# A Nanobody Against Archaeal RNA Polymerase Subunit F: Reading an Interface Edit by Edit

## The two chains

The target is DNA-directed RNA polymerase subunit F from Archaea, possibly only one domain of it: MIEKMEAQNLAGVASLIGKAEETEKIKQLKNYIKKFIKIKEKDAENLKKDIEELDMIKIKGEHVVKIVDILPQDFSDLNKIFNDVSLDEEEANKILEVVRKYK

The binder is a nanobody, a single antibody domain that meets its target mainly through three loops, CDR1, CDR2 and CDR3. The starting design is: QVQLQESGGGLVQPGGSLRLSCAASGDTSGIRFVGWYRQAPGHQRELVAVKASDGGTIYTESVKGRFTISRDNARKMVYLQMNSLKPEDTAVYYCNAITIPVGLSGYDIGAYWGQGTQVTVSS

Folding the sequences together gives this model.
Amino acid sequence: MIEKMEAQNLAGVASLIGKAEETEKIKQLKNYIKKFIKIKEKDAENLKKDIEELDMIKIKGEHVVKIVDILPQDFSDLNKIFNDVSLDEEEANKILEVVRKYK
Amino acid sequence: QVQLQESGGGLVQPGGSLRLSCAASGDTSGIRFVGWYRQAPGHQRELVAVKASDGGTIYTESVKGRFTISRDNARKMVYLQMNSLKPEDTAVYYCNAITIPVGLSGYDIGAYWGQGTQVTVSS
């Protein structure tokens, strides 16, 4: 899955910057973009793990997916994700502290 | 969607300096790379300078030491300071932005271009 997504993203990048002459500097740019995507993929996996390790009963799989996708920054963002259950201030802050590591 | 508008091009003598500006508008939160490319008549567009959001830069060899790319996130501006200009720098210069979604599960990469600004280096 990660390798497939990486390959797709690189093909998209090549198409989007394909107006430019293929040079060693364009190859460097492509590799730099690949690095950003690889870090993003790693961060997604790590954030999912960190949220799950909070071991909070109110957090379900659908919430974890949305947290990774949105990167909630405040209580308002969390309320959009947790529309089915109410988080108290301590619970919300635990989630936001974890998310802040991935800004 | 990102809109880019270049300015600051013009006629300058060899050895002179010029600063190009690029104003970004729209949804700029996902911009991870900004850059300048140029295209001379009869040539393909070539990379001049790129700056990544982590601070790293790429310059084509012919401009190293003479050109500096910079970015002002608060003003949503990208600049290219061009010093010691040569006739070979004559081209239309294009601003570019590459977006990667801000969330961790989106991978739709976008590329956006301005309309270009003419730089002419001539006696």

Both chains are numbered sequentially from their first residue, so the nanobody numbers follow no antibody scheme. Every structure and every outcome here is computed; nothing has been measured, and whether any of these designs really binds is unknown.

## The site on subunit F

In the cell, subunit F pairs with subunit E to form the stalk of the archaeal polymerase. The nanobody sits mostly on helices. The target's Leu29, Tyr32, Ile33, Phe36 and Ile37 recur every three or four residues, so they share one face of a helix and form a largely hydrophobic strip. Lys25, Lys40 and Glu41 add charge along the same helix. A second helical stretch offers Val65, Val68 and Asp69, while Leu16 and Ile17 lie on a third.

In the starting design, CDR1 and CDR2 cover the strip around Tyr32, and CDR3 reaches toward Ile37, Lys40 and Asp69. Each mutant below carries two edits to the baseline, the best design so far. A pair is carried forward only if predicted binding improves; otherwise the baseline stays as it was.

## The CDR1 aromatic and its CDR2 neighbor

The first mutant combines F33W in CDR1 with A111F in CDR3, and its predicted binding is sharply reduced. In the baseline, binder Phe33 touches the target's Leu29, Tyr32, Ile33 and Phe36, while Ala111 rests against Leu16. The mutant's model offers no placement reliable enough to read new contacts from. Perhaps the larger Trp cannot fit where Phe33 does, but A111F could equally be at fault.

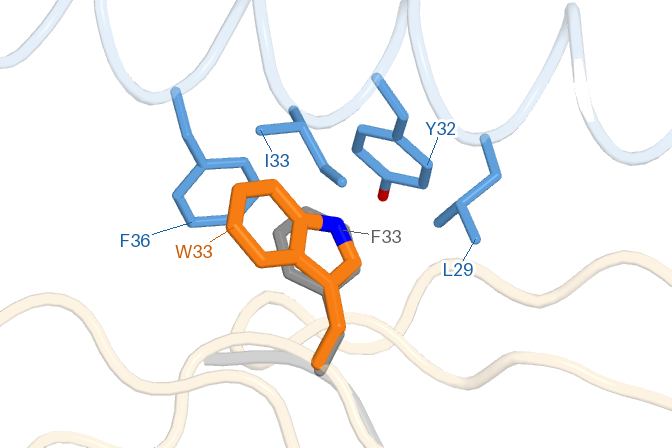
F33W laid onto the baseline's pose, with the old side chain gray, the new one orange, and target residues Leu29, Tyr32, Ile33 and Phe36 blue. The close-ups each come from a single predicted structure, whose polar contacts are dashed; the description keeps to bonds found in a majority of the models.

The next mutant pairs D54F in CDR2 with S105K in CDR3. Again predicted binding is much reduced. Binder Asp54 hydrogen-bonds to the target's Tyr32 and lies against Tyr32 and Phe36; Ser105 hydrogen-bonds to the target's Asp69. The mutant's interface cannot be modelled with confidence. One likely cost is that a Phe side chain cannot make Asp54's hydrogen bond, though the two edits are not separated.

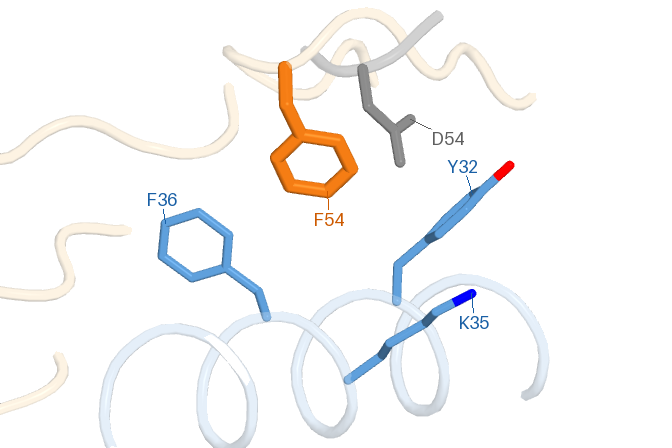
D54F beside target residues Tyr32, Lys35 and Phe36.

## CDR3 between Lys40 and Asp69

L104W and I109F both enlarge hydrophobic side chains in CDR3, and predicted binding is reduced. Binder Leu104 starts against the target's Asp43, Ala44, Leu47, Val68 and Leu71, with a backbone-to-backbone hydrogen bond to Val68. Trp104 touches Ile2, Met5, Ala44 and Val68 instead, and that bond is gone. Residue 109 gives up Leu16 and gains Asn9, keeping Val13 and Ile37. Nearby, binder Ser105 loses its contacts with Asp69, and Gly106 its backbone hydrogen bond to Lys40. The bulk of Trp may disturb the loop, but the pair cannot be untangled here.

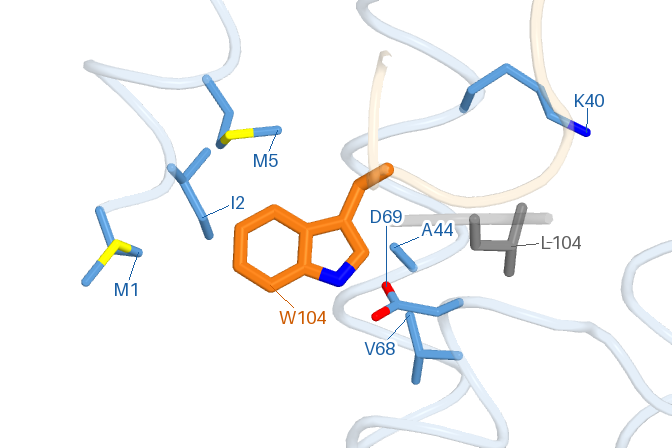
L104W beside target residues Met1, Ile2, Met5, Lys40, Ala44, Val68 and Asp69.

The following mutant carries P101R and D108T, also in CDR3. Predicted binding is improved, and this mutant becomes the baseline. Its direct contacts are modest: Pro101's backbone hydrogen bond to the target's Lys40 disappears, Arg101 settles on nothing in particular, and Thr108 just reaches Gln8, where Asp108 had no lasting partner. The nanobody as a whole, however, changes its placement. Binder Ile100 now meets Phe36 and Ile37, and Val102 meets Lys40, while Ala52 and Asp54 let go of Phe36 and Gly103 loses its backbone hydrogen bond to Lys40. The contacts do not explain the gain, nor show which edit matters more.

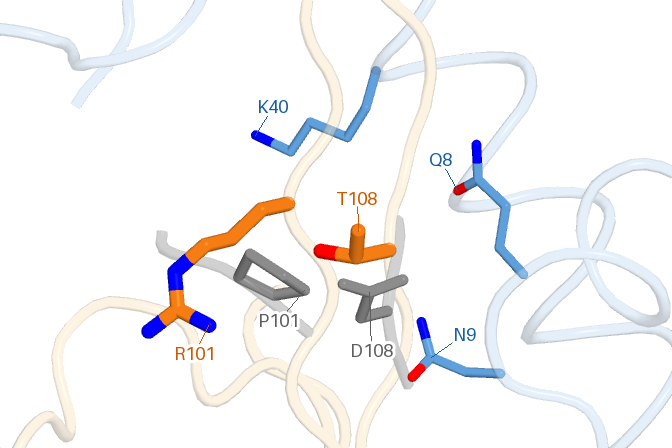
P101R and D108T beside target residues Gln8, Asn9 and Lys40.

Against this new baseline come G103T and Y107S, and predicted binding is essentially unchanged. Thr103 touches the target's Asp69, where Gly103 lay only at the edge of Ala44, Val68 and Asp69. Tyr107 had rested on Ile37; Ser107 drops that contact but hydrogen-bonds to Glu41 and, through its backbone, to the backbone of Met5. Binder Trp113 gains Ile17, while Leu104 loses a backbone hydrogen bond to Asp69. Gains and losses plausibly offset each other.

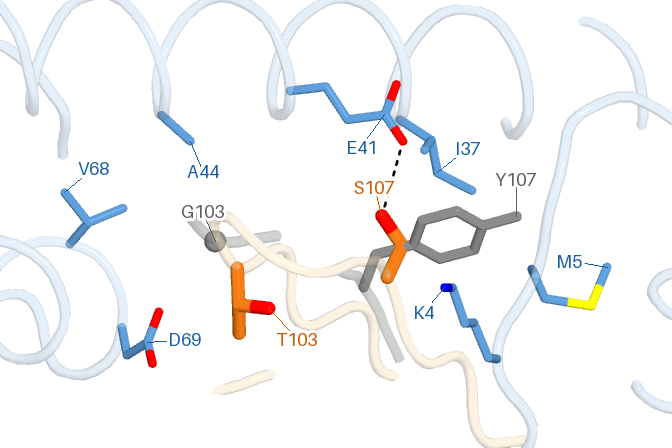
G103T and Y107S beside target residues Lys4, Met5, Ile37, Glu41, Ala44, Val68 and Asp69.

## All three loops around the central helix

F33K and D54A return to the Tyr32 region, and predicted binding falls a long way. Lys33 keeps the target's Leu29 and Ile33 but loses Tyr32 and Phe36. Ala54 has no lasting contact, so Asp54's hydrogen bond to Tyr32 is lost, and so is the one from the backbone of binder Gly56. New touches by Ile100 on Ile33 and by Gln115 on Met1 do not compensate. A charged Lys is probably a poor match for this hydrophobic surface, although D54A may share the blame.

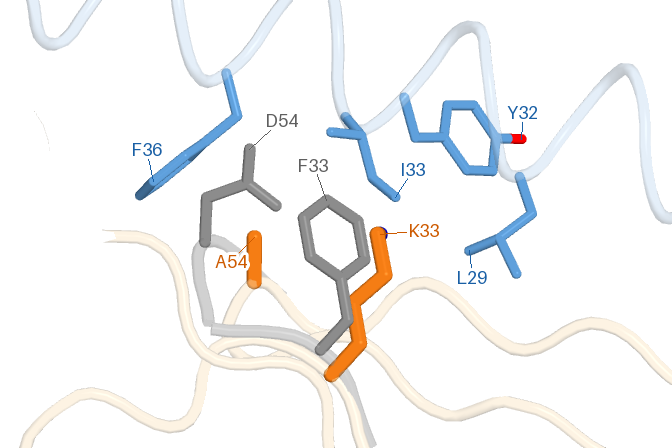
F33K and D54A beside target residues Leu29, Tyr32, Ile33 and Phe36.

I98W and L104N make an instructive mutant, because contacts multiply while predicted binding is strongly reduced. Binder Ile98 only grazes the target's Ile33; Trp98 touches Val13, Leu16, Ile17, Leu29 and Ile33. Leu104 in this baseline lies against Ala44, Glu45, Lys48, Val65 and Val68, with a backbone hydrogen bond to Asp69. Asn104 keeps that bond and adds side-chain hydrogen bonds to Asp69 and to the backbone of Val65, but loses most of the hydrophobic contact. Polar Asn may suit these neighbors less well than Leu, though I98W could also be responsible.

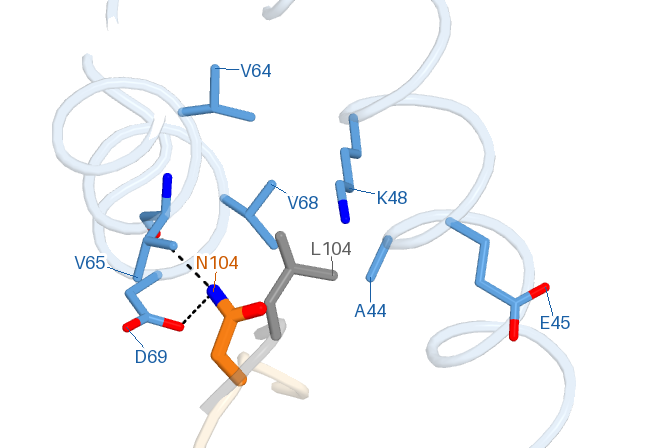
L104N beside target residues Ala44, Glu45, Lys48, Val64, Val65, Val68 and Asp69.

With G30N in CDR1 and G110A in CDR3, predicted binding barely moves. Position 30 has no lasting target contact with either Gly or Asn. Ala110 picks up the target's Lys4, Tyr107 gains Leu10, and the backbone of Trp113 bonds to that of Glu3. These small additions appear to count for little.

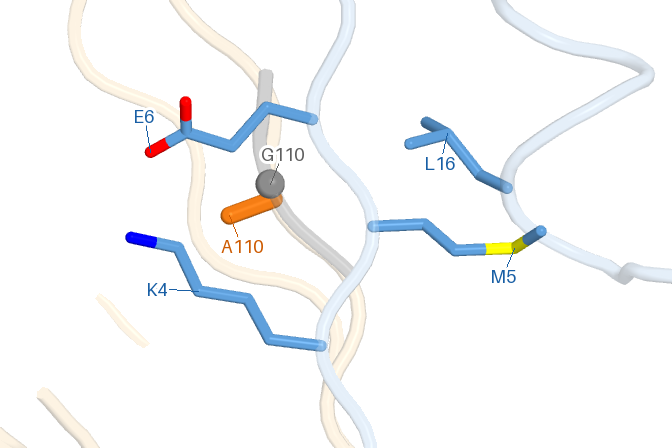
G110A beside target residues Lys4, Met5, Glu6 and Leu16.

F33Q comes together with V102Q, a CDR3 edit, and predicted binding is greatly reduced. Phe33 still makes its four contacts with the target's Leu29, Tyr32, Ile33 and Phe36 in the baseline, and Val102 lies against Lys40 and Glu41. No dependable arrangement emerges for the mutant. Putting a polar Gln in place of an aromatic ring probably costs hydrophobic contact, but the share owed to V102Q is unknown.

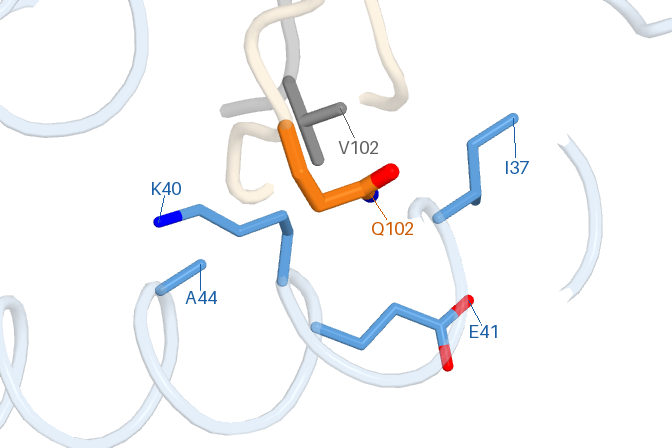
V102Q beside target residues Ile37, Lys40, Glu41 and Ala44.

F33Y, joined by G56N in CDR2, is the gentlest change tried so far at position 33, yet predicted binding is again far lower. Tyr33 retains the target's Leu29 and Ile33 but not Tyr32 or Phe36. Gly56's backbone hydrogen bond to Tyr32 is replaced by a marginal approach from Asn56, and binder Asp54 loses its own hydrogen bond to Tyr32. The added hydroxyl may be unwelcome against a hydrophobic surface; G56N remains a second suspect.

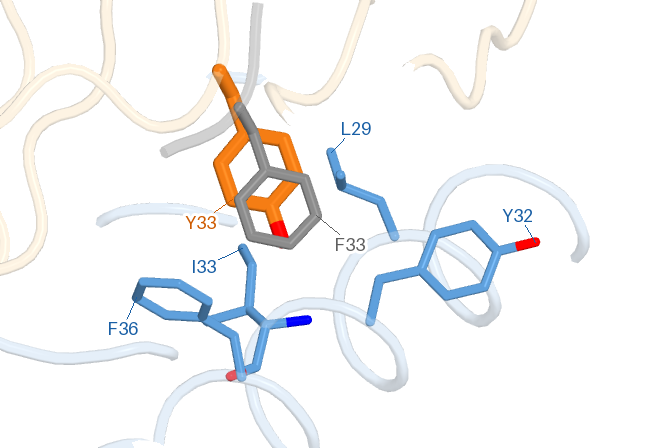
F33Y beside target residues Leu29, Tyr32, Ile33 and Phe36.

Two CDR2 edits follow, S53T and I58Y, and predicted binding drops severely. Binder Ser53 only skims the target's Phe36, whereas Ile58 is well engaged with Lys25, Gln28 and Leu29. Since the mutant's pose is too uncertain to interpret, the contacts give no reason for the loss and do not assign it to either edit.

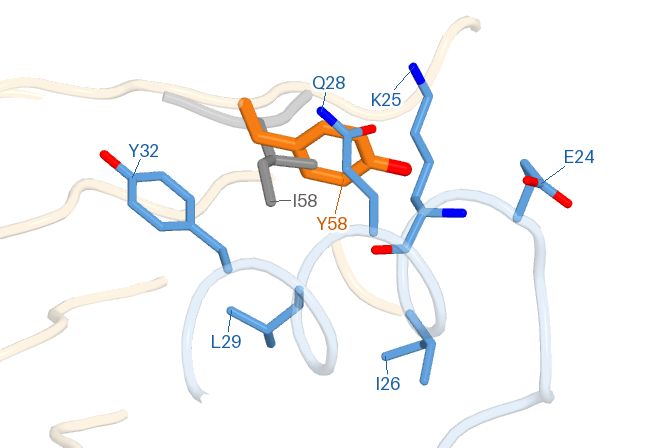
I58Y laid onto the baseline's pose, beside target residues Glu24, Lys25, Ile26, Gln28, Leu29 and Tyr32.

## CDR3 along Ile37 and Glu41, and the outer edges

G30Y in CDR1 and Y107K in CDR3 give improved predicted binding, and both edits enter the baseline. Tyr30 comes just within range of the target's Ile70 and Leu71, where Gly30 met nothing. Lys107 keeps Tyr107's contact with Ile37 and adds a salt bridge with Glu41. The backbone of binder Ser105 also gains a hydrogen bond to Asp69, while Ile100 loses Phe36. Opposite charges at 107 and Glu41 offer a sensible reason for the gain, but G30Y may contribute.

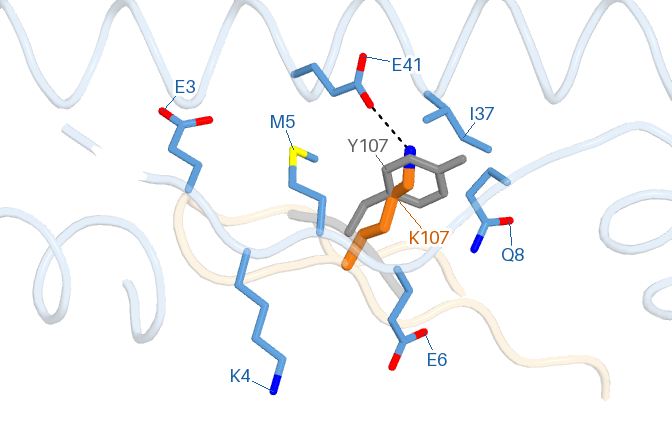
Y107K beside target residues Glu3, Lys4, Met5, Glu6, Gln8, Ile37 and Glu41.

In the mutant with I58F and G110N, predicted binding is about the same. Phe58 keeps the target's Gln28 and Leu29, exchanging Lys25 for Tyr32. Residue 110 stays at the fringe of Leu16 either way. Binder Asp54 and Ile100 gain Phe36, while Leu47 loses Lys25 and Leu29. Phe is still hydrophobic, which may be why position 58 accepts it.

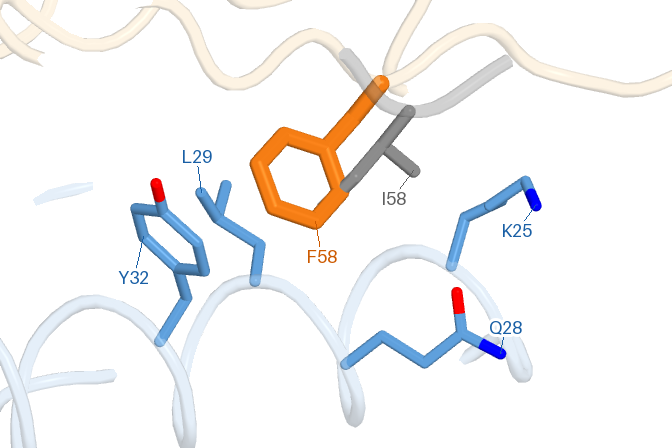
I58F beside target residues Lys25, Gln28, Leu29 and Tyr32.

Y59W in CDR2 and I100V in CDR3 also leave predicted binding unchanged. Position 59 hovers near the target's Lys25 with either side chain. Val100 touches Phe36 where Ile100 touched Ile37, so one hydrophobic contact replaces another. That similarity probably accounts for the neutral result.

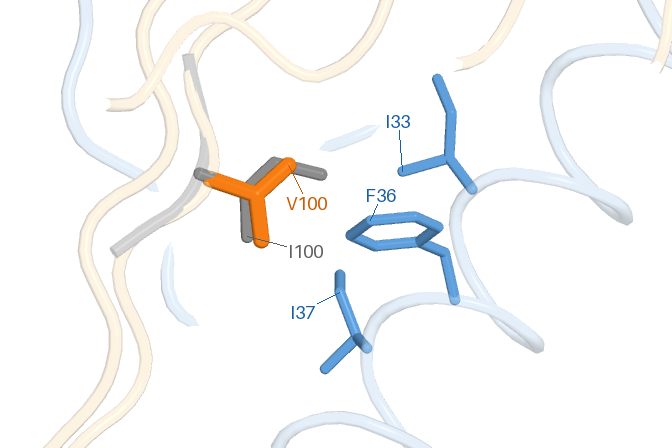
I100V beside target residues Ile33, Phe36 and Ile37.

For R101H with A111M, both in CDR3, there is no real change in predicted binding. In the present baseline the side chain of Arg101 hydrogen-bonds to the backbone of the target's Asp69; His101 keeps that bond and rests on Asp69 as well. Met111 holds Ala111's contact with Leu16, adds Ile17, and forms a backbone-to-backbone hydrogen bond with Met5. His, like Arg, can hydrogen-bond, which may explain why the exchange is tolerated.

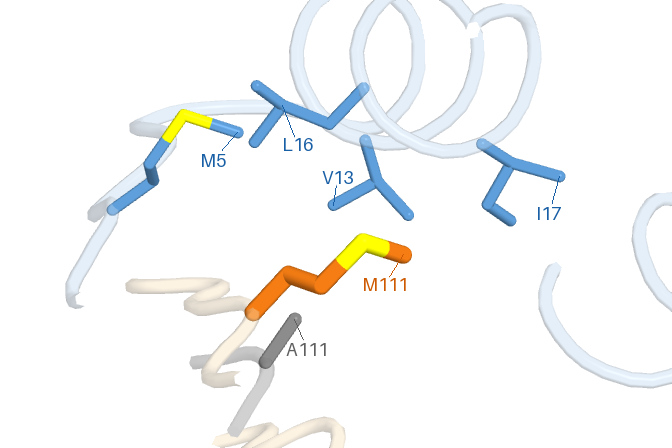
A111M beside target residues Met5, Val13, Leu16 and Ile17.

S105A and I109F likewise leave predicted binding where it was. Ser105 bonds to the target's Asp69 through both backbone and side chain; Ala105 keeps only the backbone bond. Phe109 trades Leu16 for Leu10 and Val13 while holding Ile37. Continued hydrophobic contact at 109 may help keep the result level.

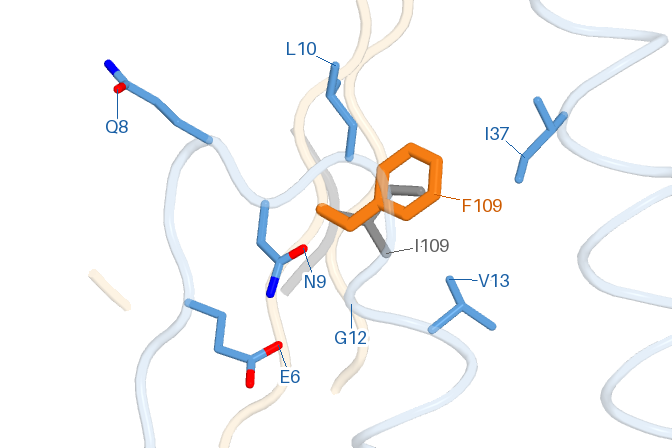
I109F beside target residues Glu6, Gln8, Asn9, Leu10, Gly12, Val13 and Ile37.

Y59D and G110Y are bold changes in character, yet predicted binding holds steady. Asp59 remains only marginally close to the target's Lys25 despite its opposite charge, and Tyr110 touches Lys4 where Gly110 skirted Leu16. Both positions seem peripheral, so a change of side chain there may have little to act on.

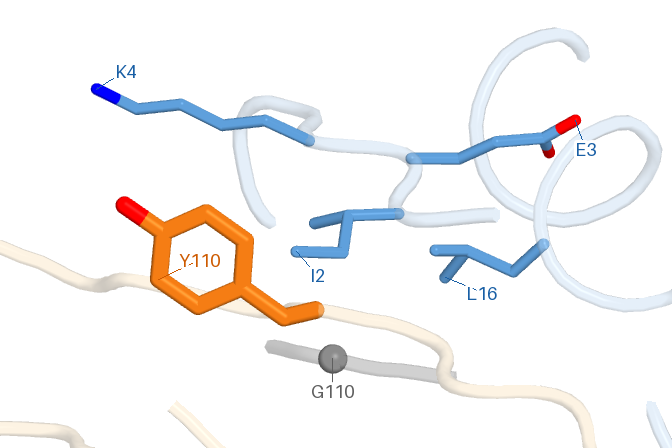
G110Y beside target residues Ile2, Glu3, Lys4 and Leu16.

R32F in CDR1 is tested with K107S in CDR3, and predicted binding is reduced. Phe32 keeps Arg32's contact with the target's Phe36 and removes a positive charge from the vicinity of Lys40. Ser107, however, loses Ile37 and the salt bridge, approaching Ala7, Gln8, Asn9 and Glu41 only loosely. Losing that charge pair is a plausible cause, though R32F is not cleared.

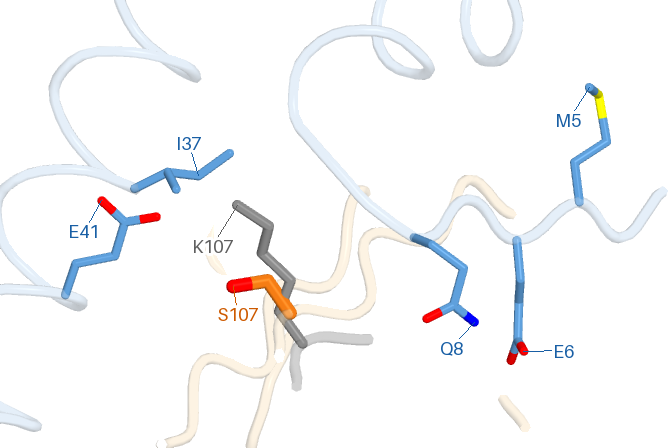
K107S beside target residues Met5, Glu6, Gln8, Ile37 and Glu41.

## The complete design

The overall best is therefore the baseline carrying P101R, D108T, G30Y and Y107K. Its predicted binding is much improved over the starting design, and its modelled interface earns moderate confidence. The sequence is: QVQLQESGGGLVQPGGSLRLSCAASGDTSYIRFVGWYRQAPGHQRELVAVKASDGGTIYTESVKGRFTISRDNARKMVYLQMNSLKPEDTAVYYCNAITIRVGLSGKTIGAYWGQGTQVTVSS

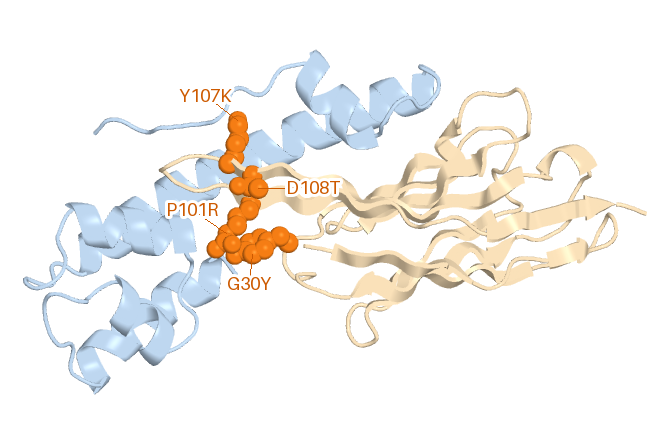
The whole final complex, with the target pale blue, the binder pale orange, and the side chains that differ from the start shown as orange spheres.

## What this target wants from a binder

The predictions favor a hydrophobic center with matched polar contacts around it. Binder Phe33 belongs on the target's Leu29, Tyr32, Ile33 and Phe36. Trp, Lys, Gln and Tyr all accompany large predicted losses there, so Phe is the clear choice, even though each came with a second edit. Asp54 is best kept for its hydrogen bond to Tyr32; Phe and Ala both appear in much weaker mutants, again never alone.

Position 58 wants a hydrophobic side chain over Gln28 and Leu29. Ile and Phe both serve, while Tyr remains doubtful because S53T came with it. At 104, Leu suits the surface formed by Ala44, Val65 and Val68; the mutants with Trp and Asn both lose predicted binding. I109F is neutral in a later baseline without L104W, which makes L104W the likelier problem in the earlier pair, but does not prove it.

At 107, Lys is favored for pairing with Glu41 while touching Ile37. Position 101 accepts Arg or His, both able to hydrogen-bond to the backbone of Asp69. Positions 59 and 110 tolerate varied side chains and offer little leverage.

What to avoid is polar or oversized replacement at the hydrophobic center, and trust in contact number alone: the mutant with Trp98 and Asn104 gains many contacts and is still predicted to bind far less well.